# Side-chain changes in a minibinder against cyclic pyranopterin monophosphate synthase

The target is cyclic pyranopterin monophosphate synthase.

Target sequence: MSSTDNTENTHLTHVREDGSAHMVDVTAKSETSRTAVATGRVRTREDVLDMIFDPANEGLPKGDALPVARVAGIMGAKKTPEIIPLCHPLPLGKITVDFTREADAVRIEASVKTRGVTGVEMEALTAVTSAALTVYDMIKAVDKHAVIDDIRVLAKSGGKSGDWDVR

Starting binder sequence: RSEQLLELLEALREMRELYLRYEAGEPEFPDAEPDEEYTKEDFEQFKKDYPVVLRYYEAAVAAEAAQ

Predicted structure:
Amino acid sequence: MSSTDNTENTHLTHVREDGSAHMVDVTAKSETSRTAVATGRVRTREDVLDMIFDPANEGLPKGDALPVARVAGIMGAKKTPEIIPLCHPLPLGKITVDFTREADAVRIEASVKTRGVTGVEMEALTAVTSAALTVYDMIKAVDKHAVIDDIRVLAKSGGKSGDWDVR
Amino acid sequence: RSEQLLELLEALREMRELYLRYEAGEPEFPDAEPDEEYTKEDFEQFKKDYPVVLRYYEAAVAAEAAQ
């Protein structure tokens, strides 16, 4: 299929303004800004959520969970190729990890940006997972039965498939 | 436990370098678009996080040395 793929890709991906199938010059494909957003949560008791979020609370025995978990999430995104065997290293830009309180959980949201030809969904998922594990570790002395769940991609942008957001 | 502390120390060093680059206004990419760069709020969050995580690391080192 090499010659057909070359001409098909050139012709078939070049859907012209006249309605014909468009084969854009595939060598013109370039690096683009790409973002992925993922979420997850750590479910725990209300009294533990007070220890994490309520500034009037005495706090957790191990100290503030969220700063430590945020750093862990950022490091997780960067170490994705070490954890996920089929992911190769990518040049990562902005990585953010944010926490919000839900009625029964710490909600985690991570956003990862890159410039490249590959999306960063796995990096965002790894950031959330690493942050969630760290929250769990920081609260396990007071809740051994916390549950990490609802880890999923929320949104992506950039790339050929376009943007989507299923928040 | 000692390997976990070394990883945390590495993370703190990387976080400090990231923070210093934020203060210097250095972009993560050469031609970064505004949505590709950290915001002022992100910089402030990093500033708040660093001393907290550093104290956590120092406490863990002290506890290990006392054993």

All structures and binding outcomes here are computed predictions, not experimental measurements.

## Trial 1: Glu38 and Val56

With glutamate in place of Tyr38 and valine in place of Tyr56 in the binder, predicted binding is reduced against the reference, the best design so far and at present the starting one. In the reference, loop residue Tyr38 lies against target Lys94 and hydrogen-bonds to the backbone of Ile95, while Tyr56, on the binder's second helix, covers target Val68 and Met138. The variant has no reliable binding pose, perhaps because the smaller side chains leave these surfaces uncovered.

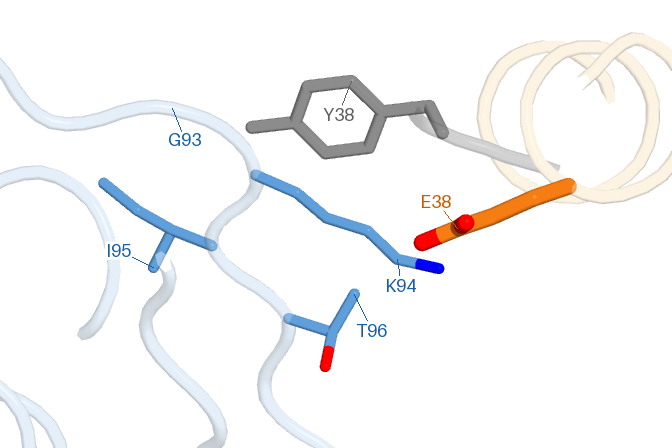
Glutamate (orange) in place of Tyr38 (gray), overlaid on the reference pose, with target Gly93, Lys94, Ile95 and Thr96 in blue. Here and below, any dashes link polar atoms that lie close in one sampled model; some don't hold up in repeat predictions, and the text doesn't count them.

## Trial 2: Arg33 and Gln38

Arginine in place of Glu33 and glutamine in place of Tyr38 make a poorer predicted binder. Glu33, in the binder's loop, only grazes target Arg115, but an arginine there could repel it. Glutamine can form hydrogen bonds yet lacks the ring that rests on target Lys94. Either change may be responsible, and the variant's placement is too uncertain to show its contacts.

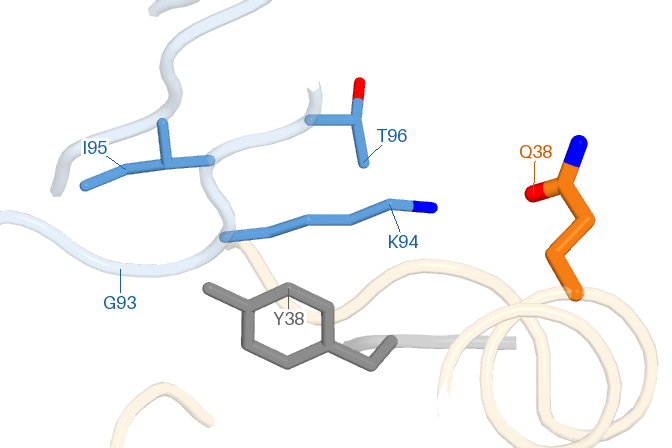
Glutamine in place of Tyr38, overlaid on the reference pose beside target Gly93 to Thr96.

## Trial 3: Phe52 and Trp56

Phenylalanine in place of Val52, with tryptophan in place of Tyr56, is predicted to be very harmful. On the reference's second helix, Val52 meets target Asp64 and Pro67, and Tyr56 meets target Val68 and Met138. Both replacements are hydrophobic but larger, and no dependable complex emerges. The helix may lie too close to the target to accept so much bulk.

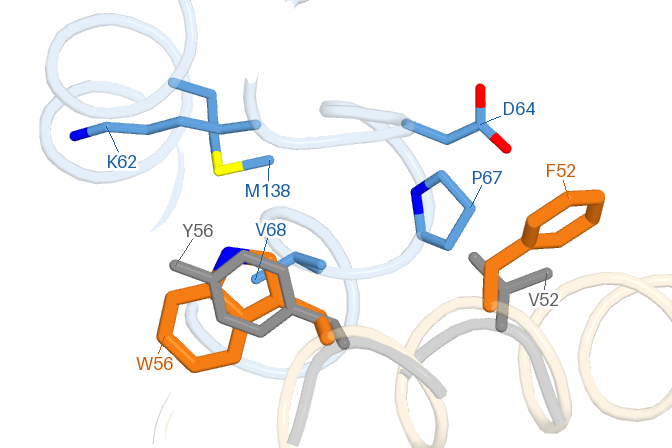
Phenylalanine in place of Val52 and tryptophan in place of Tyr56, with target Asp64, Pro67, Val68 and Met138.

## Trial 4: Glu31 and Arg49

When the binder carries glutamate in place of Asp31 and arginine in place of Asp49, predicted binding is reduced. Asp49, on the second helix, touches target Pro67 and forms a salt bridge with Arg70. The loop's Asp31 bonds to target Arg115 through its backbone, which glutamate could also do. The new contacts are uncertain, but reversing the charge opposite Arg70 seems the likelier cause.

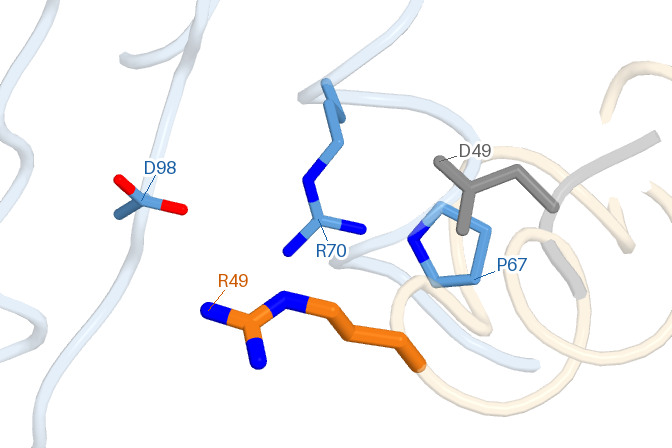
Arginine in place of Asp49, superimposed on the reference pose with target Pro67, Arg70 and Asp98.

## Trial 5: Gln31 and Ser52

The design with glutamine in place of Asp31 and serine in place of Val52 is a poorer predicted binder. It cannot be placed securely, so any explanation rests on the reference. Small, polar serine probably covers the nonpolar ring of target Pro67 less well than valine does, and glutamine removes a negative charge near target Arg115.

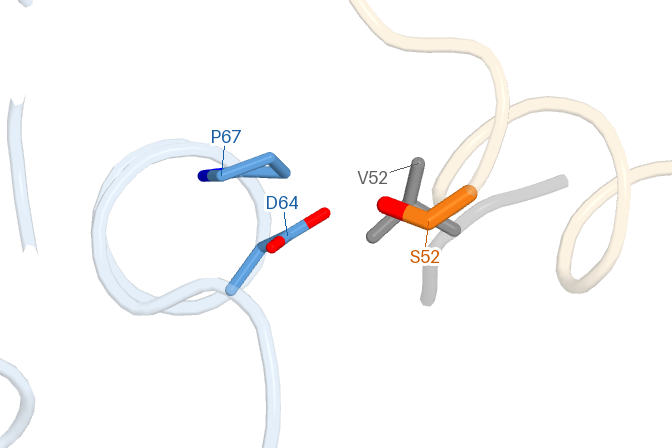
Serine in place of Val52, beside target Asp64 and Pro67.

## Trial 6: Gly28 and Tyr45

Glycine in place of Glu28 and tyrosine in place of Gln45 leave predicted binding greatly reduced. In the reference, the loop's Glu28 rests on target Gly93, and the second helix's Gln45 lies along target Arg70. The variant finds no convincing pose. Glycine may loosen the loop, while tyrosine may crowd the arginine that pairs with binder Asp49.

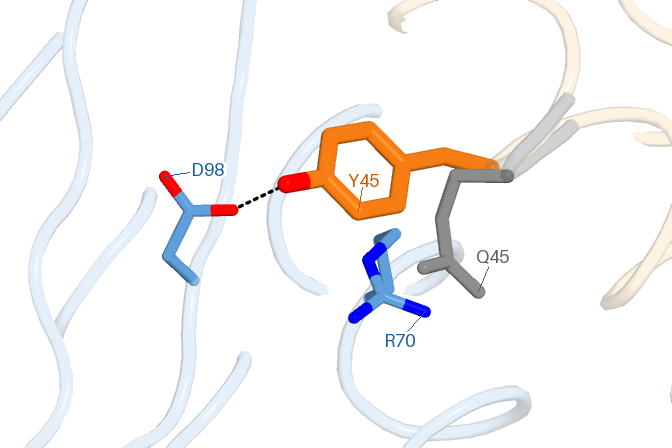
Tyrosine in place of Gln45, with target Arg70 and Asp98.

## Trial 7: His45 and Leu46

Histidine in place of Gln45, together with leucine in place of Phe46, is predicted to be harmful. A rigid histidine ring may follow target Arg70 less easily than flexible glutamine. Phe46 has no persistent contact with the target, so leucine might act through the binder's own packing. With the bound arrangement unresolved, both ideas remain tentative.

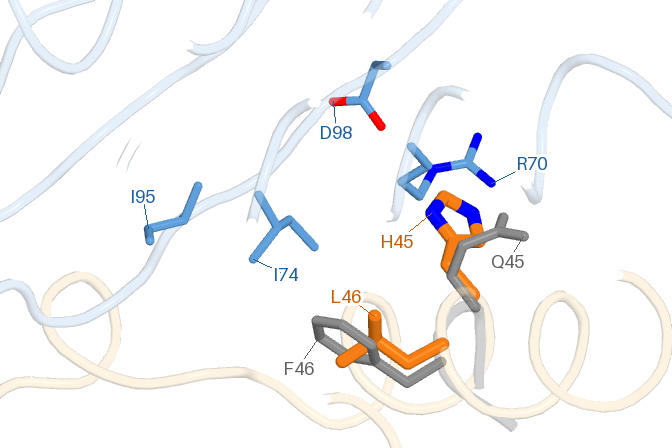
Histidine in place of Gln45 and leucine in place of Phe46, overlaid on the reference pose with target Arg70, Ile74, Ile95 and Asp98.

## Trial 8: Phe14 and Glu38

With phenylalanine in place of Glu14 and glutamate in place of Tyr38, the design is a poorer predicted binder. Glu14, on the first helix, brushes target Lys78, and phenylalanine gives up that charge complementarity. Glu38 again removes the ring beside target Lys94. No trustworthy pose results, and the parallel with the first trial casts suspicion on the change they share, without isolating it.

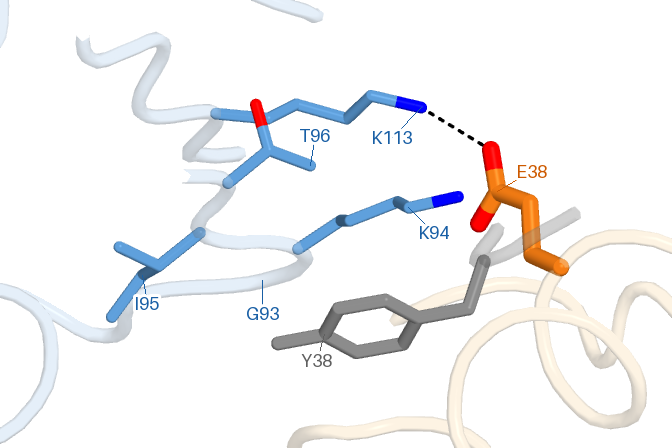
Glutamate in place of Tyr38, with target Gly93 to Thr96 and Lys113.

## Trial 9: Glu29 and Trp49

Glutamate in place of Phe29 and tryptophan in place of Asp49 are predicted to be strongly harmful together. The loop's Phe29 lies against target Gly93, Thr114 and Arg115, while Asp49 pairs with target Arg70. The variant's contacts cannot be established, but it probably suffers from putting a charge where a ring fits and a large ring where a charge fits.

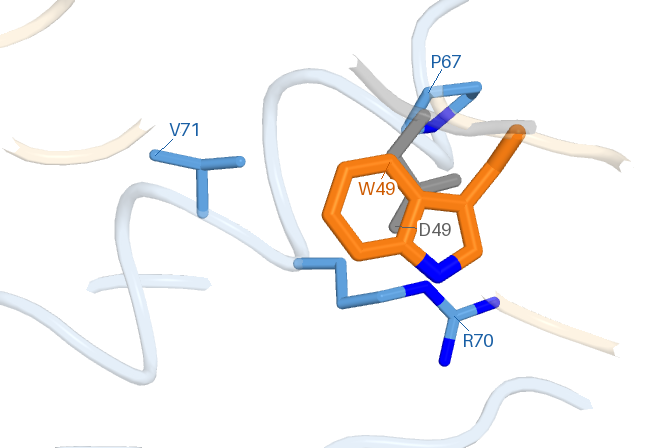
Tryptophan in place of Asp49, near target Pro67, Arg70 and Val71.

## Trial 10: Phe38 and Asn49

Phenylalanine in place of Tyr38 and asparagine in place of Asp49 give a much poorer predicted binder. Both changes roughly preserve shape, yet the complex is no longer well defined. Phenylalanine lacks the hydroxyl that bonds to the backbone of target Ile95, and neutral asparagine cannot form a salt bridge with target Arg70. This suggests that at least one of these polar interactions matters considerably.

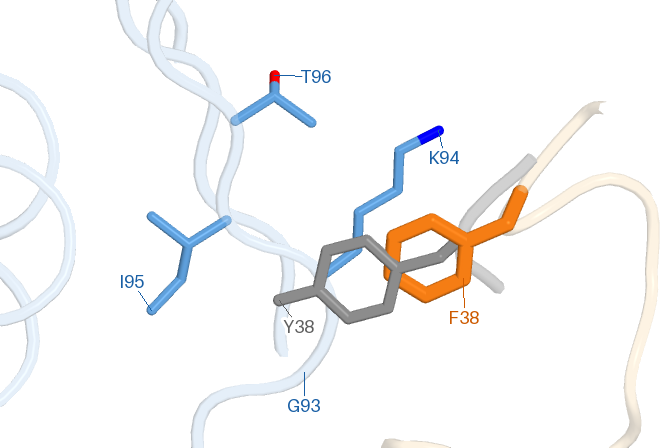
Phenylalanine in place of Tyr38, laid over the reference pose with target Gly93 to Thr96.

## Trial 11: Gln28 and Gln37

With glutamine in place of Glu28 and glutamine in place of Glu37, predicted binding is greatly improved over the starting design. Both loop changes are carried forward in a new reference. Gln28 loses the steady contact that glutamate makes with target Gly93, and position 37 only skims target Lys94 before and after. Elsewhere, binder Val52 leaves target Asp64, and binder Glu7 approaches the like-charged target Glu82.

These contacts do not explain the gain. One possibility is that removing negative charge eases repulsion within a very acidic loop.

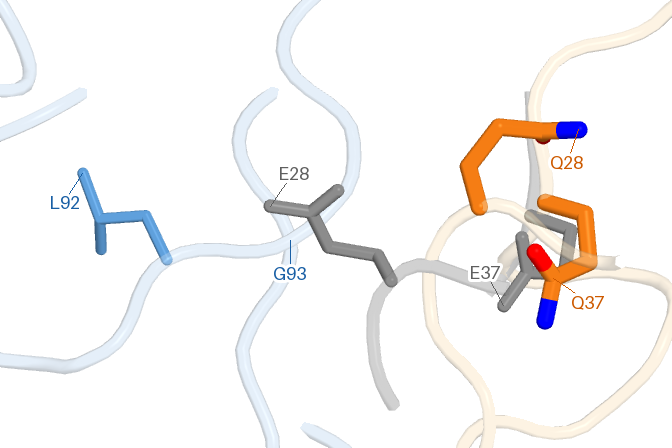
Glutamine in place of both Glu28 and Glu37, with target Leu92 and Gly93.

## Trial 12: Asp29 and Glu42

Aspartate in place of Phe29 and glutamate in place of Asp42 leave predicted binding essentially unchanged, and neither is kept. Asp29 loses the contacts that phenylalanine now makes with target Gly93 and Lys94. On the second helix, the longer Glu42 retains the salt bridge to target Lys94 and also reaches Thr96. Binder Gln37 gains a backbone hydrogen bond to target Lys94, and binder Phe46 meets target Ile74. These gains may offset the missing ring.

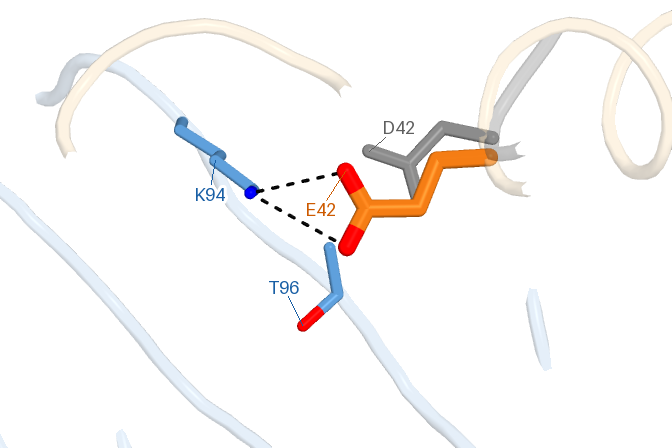
Glutamate in place of Asp42, with target Lys94 and Thr96.

## Trial 13: Phe8 and Ile53

The pairing of phenylalanine in place of Leu8 with isoleucine in place of Val53 is predicted to be harmful. On the first helix, Leu8 lightly touches target Val71 and Met75, and phenylalanine adds only a glancing contact with Val68. On the second, Val53 sits against target Pro67, Val68 and Val71, whereas isoleucine loses Val68. Binder Glu7 is no longer close to target Glu82, but a less snug hydrophobic fit may outweigh that relief.

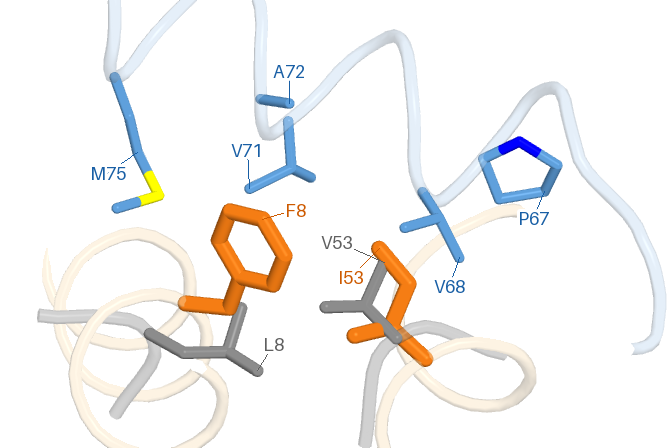
Phenylalanine in place of Leu8 and isoleucine in place of Val53, with target Pro67, Val68, Val71 and Met75.

## Trial 14: Ile33 and Asp36

When the loop has isoleucine in place of Glu33 and aspartate in place of Glu36, predicted binding is sharply reduced. In the reference, Glu36 hydrogen-bonds to target Ser33 and forms a salt bridge with Arg115. Aspartate keeps the charge but may be too short to serve both partners, and isoleucine removes another acid near that arginine. The variant yields no reliable pose in which to check this.

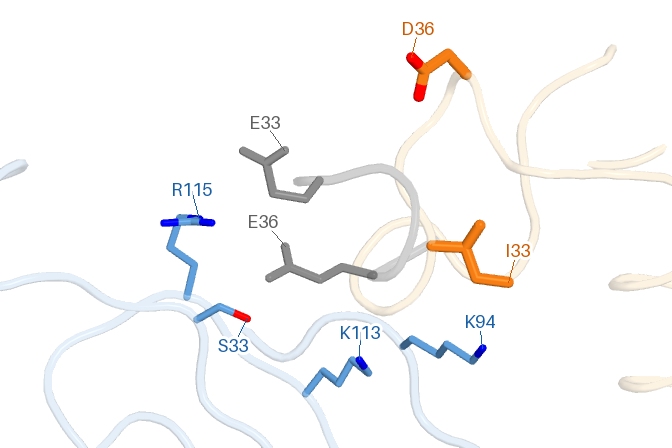
Isoleucine in place of Glu33 and aspartate in place of Glu36, overlaid on the reference pose with target Ser33, Lys94, Lys113 and Arg115.

## Trial 15: Arg38 and Ala53

Arginine in place of Tyr38 and alanine in place of Val53 produce a far poorer predicted binder. The reference's Tyr38 lies against target Lys94 and Ile95 and bonds to the latter's backbone. Arginine would bring positive charge beside that lysine, while alanine is probably too small to cover target Pro67, Val68 and Val71. How the variant would sit remains unclear.

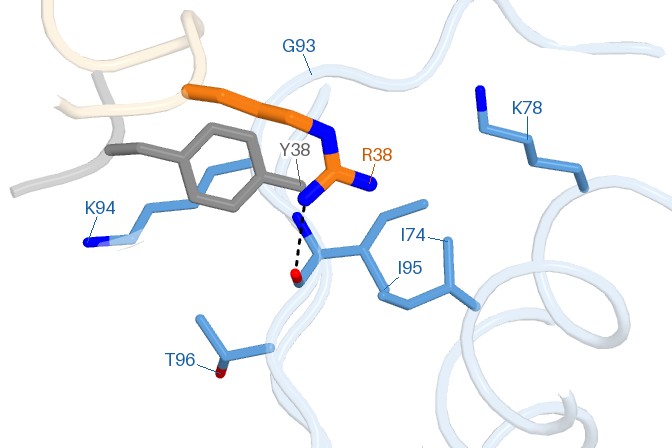
Arginine in place of Tyr38, with target Ile74, Lys78 and Gly93 to Thr96.

## Trial 16: Glu37 and Trp53

With glutamate in place of Gln37 and tryptophan in place of Val53, predicted binding is reduced. The restored Glu37 remains at the fringe of target Lys94. Trp53 contacts target Pro67 and Val71 and adds a hydrogen bond to the Pro67 backbone, but loses Val68. Binder Asp31 regains its backbone bond to target Arg115, while binder Met15 and Tyr56 lose target Val71 and Met138, respectively. The bulky ring may disturb neighbouring packing by more than the new hydrogen bonds repay.

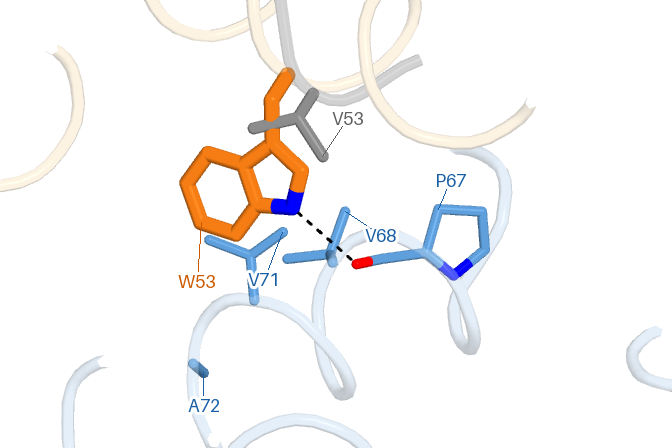
Tryptophan in place of Val53, with target Pro67, Val68, Val71 and Ala72.

## Trial 17: Asp37 and Ile53

Aspartate in place of Gln37 and isoleucine in place of Val53 make a better predicted binder, which becomes the reference. Asp37, like glutamine, only brushes target Lys94, and Ile53 rests on target Pro67 and Val71 without valine's contact with Val68. Binder Leu8 takes over from Met15 against target Val71, and binder Glu7 no longer lies near target Glu82.

Because Ile53 also appears in the poorer predicted binder of trial 13, its companion change seems to matter. Isoleucine may fit better alongside Leu8 than Phe8, or Asp37 may help in a way the contacts do not reveal.

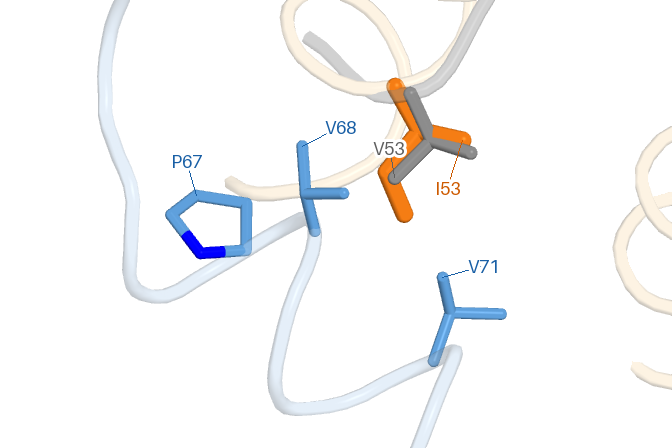
Isoleucine in place of Val53, with target Pro67, Val68 and Val71.

## The resulting design and what the target favors

The best design overall comes from trial 17 and is a far better predicted binder than the start, with a confidently modelled interface. It carries glutamine in place of Glu28, aspartate in place of Glu37 and isoleucine in place of Val53.

Final binder sequence: RSEQLLELLEALREMRELYLRYEAGEPQFPDAEPDEDYTKEDFEQFKKDYPVILRYYEAAVAAEAAQ

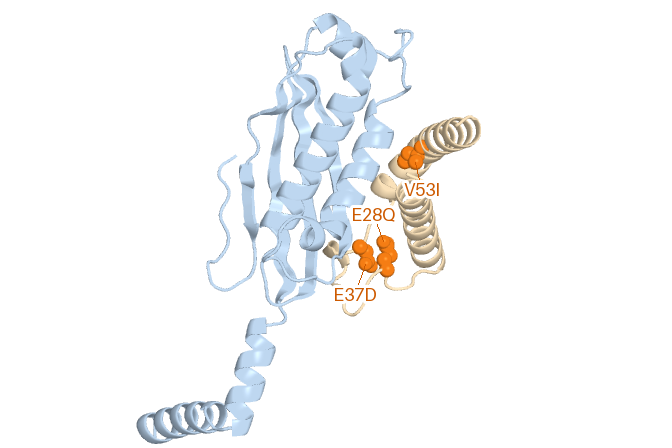
The whole final complex, with the target pale blue, the binder pale orange and the side chains that differ from the start as orange spheres.

The predictions favor a close-fitting hydrophobic face, formed by binder Leu8, Ala11, Val52, Ile53 and Tyr56, against target Pro67, Val68, Val71 and Met75. Position 53 appears to suit a medium, branched side chain. They also favor tyrosine at binder position 38, offering a ring to target Lys94 and Ile95 and a hydroxyl to the Ile95 backbone, and glutamine at position 45 beside target Arg70.

Around these contacts, binder acids meet the target's basic residues: Glu7 with Lys79, Glu14 with Lys78, Glu33 and Glu36 with Arg115, Asp42 with Lys94, and Asp49 with Arg70. Binder positions 28 and 37 make little direct contact and offer room for variation, and Phe29 seems replaceable, at least alongside Glu42.

Since every trial pairs two changes, preferences at single positions are inferences. On that basis, the predictions argue against replacing binder Tyr38, removing the charge of Asp49, shortening Glu36, or markedly enlarging or shrinking the side chains at positions 52, 53 and 56.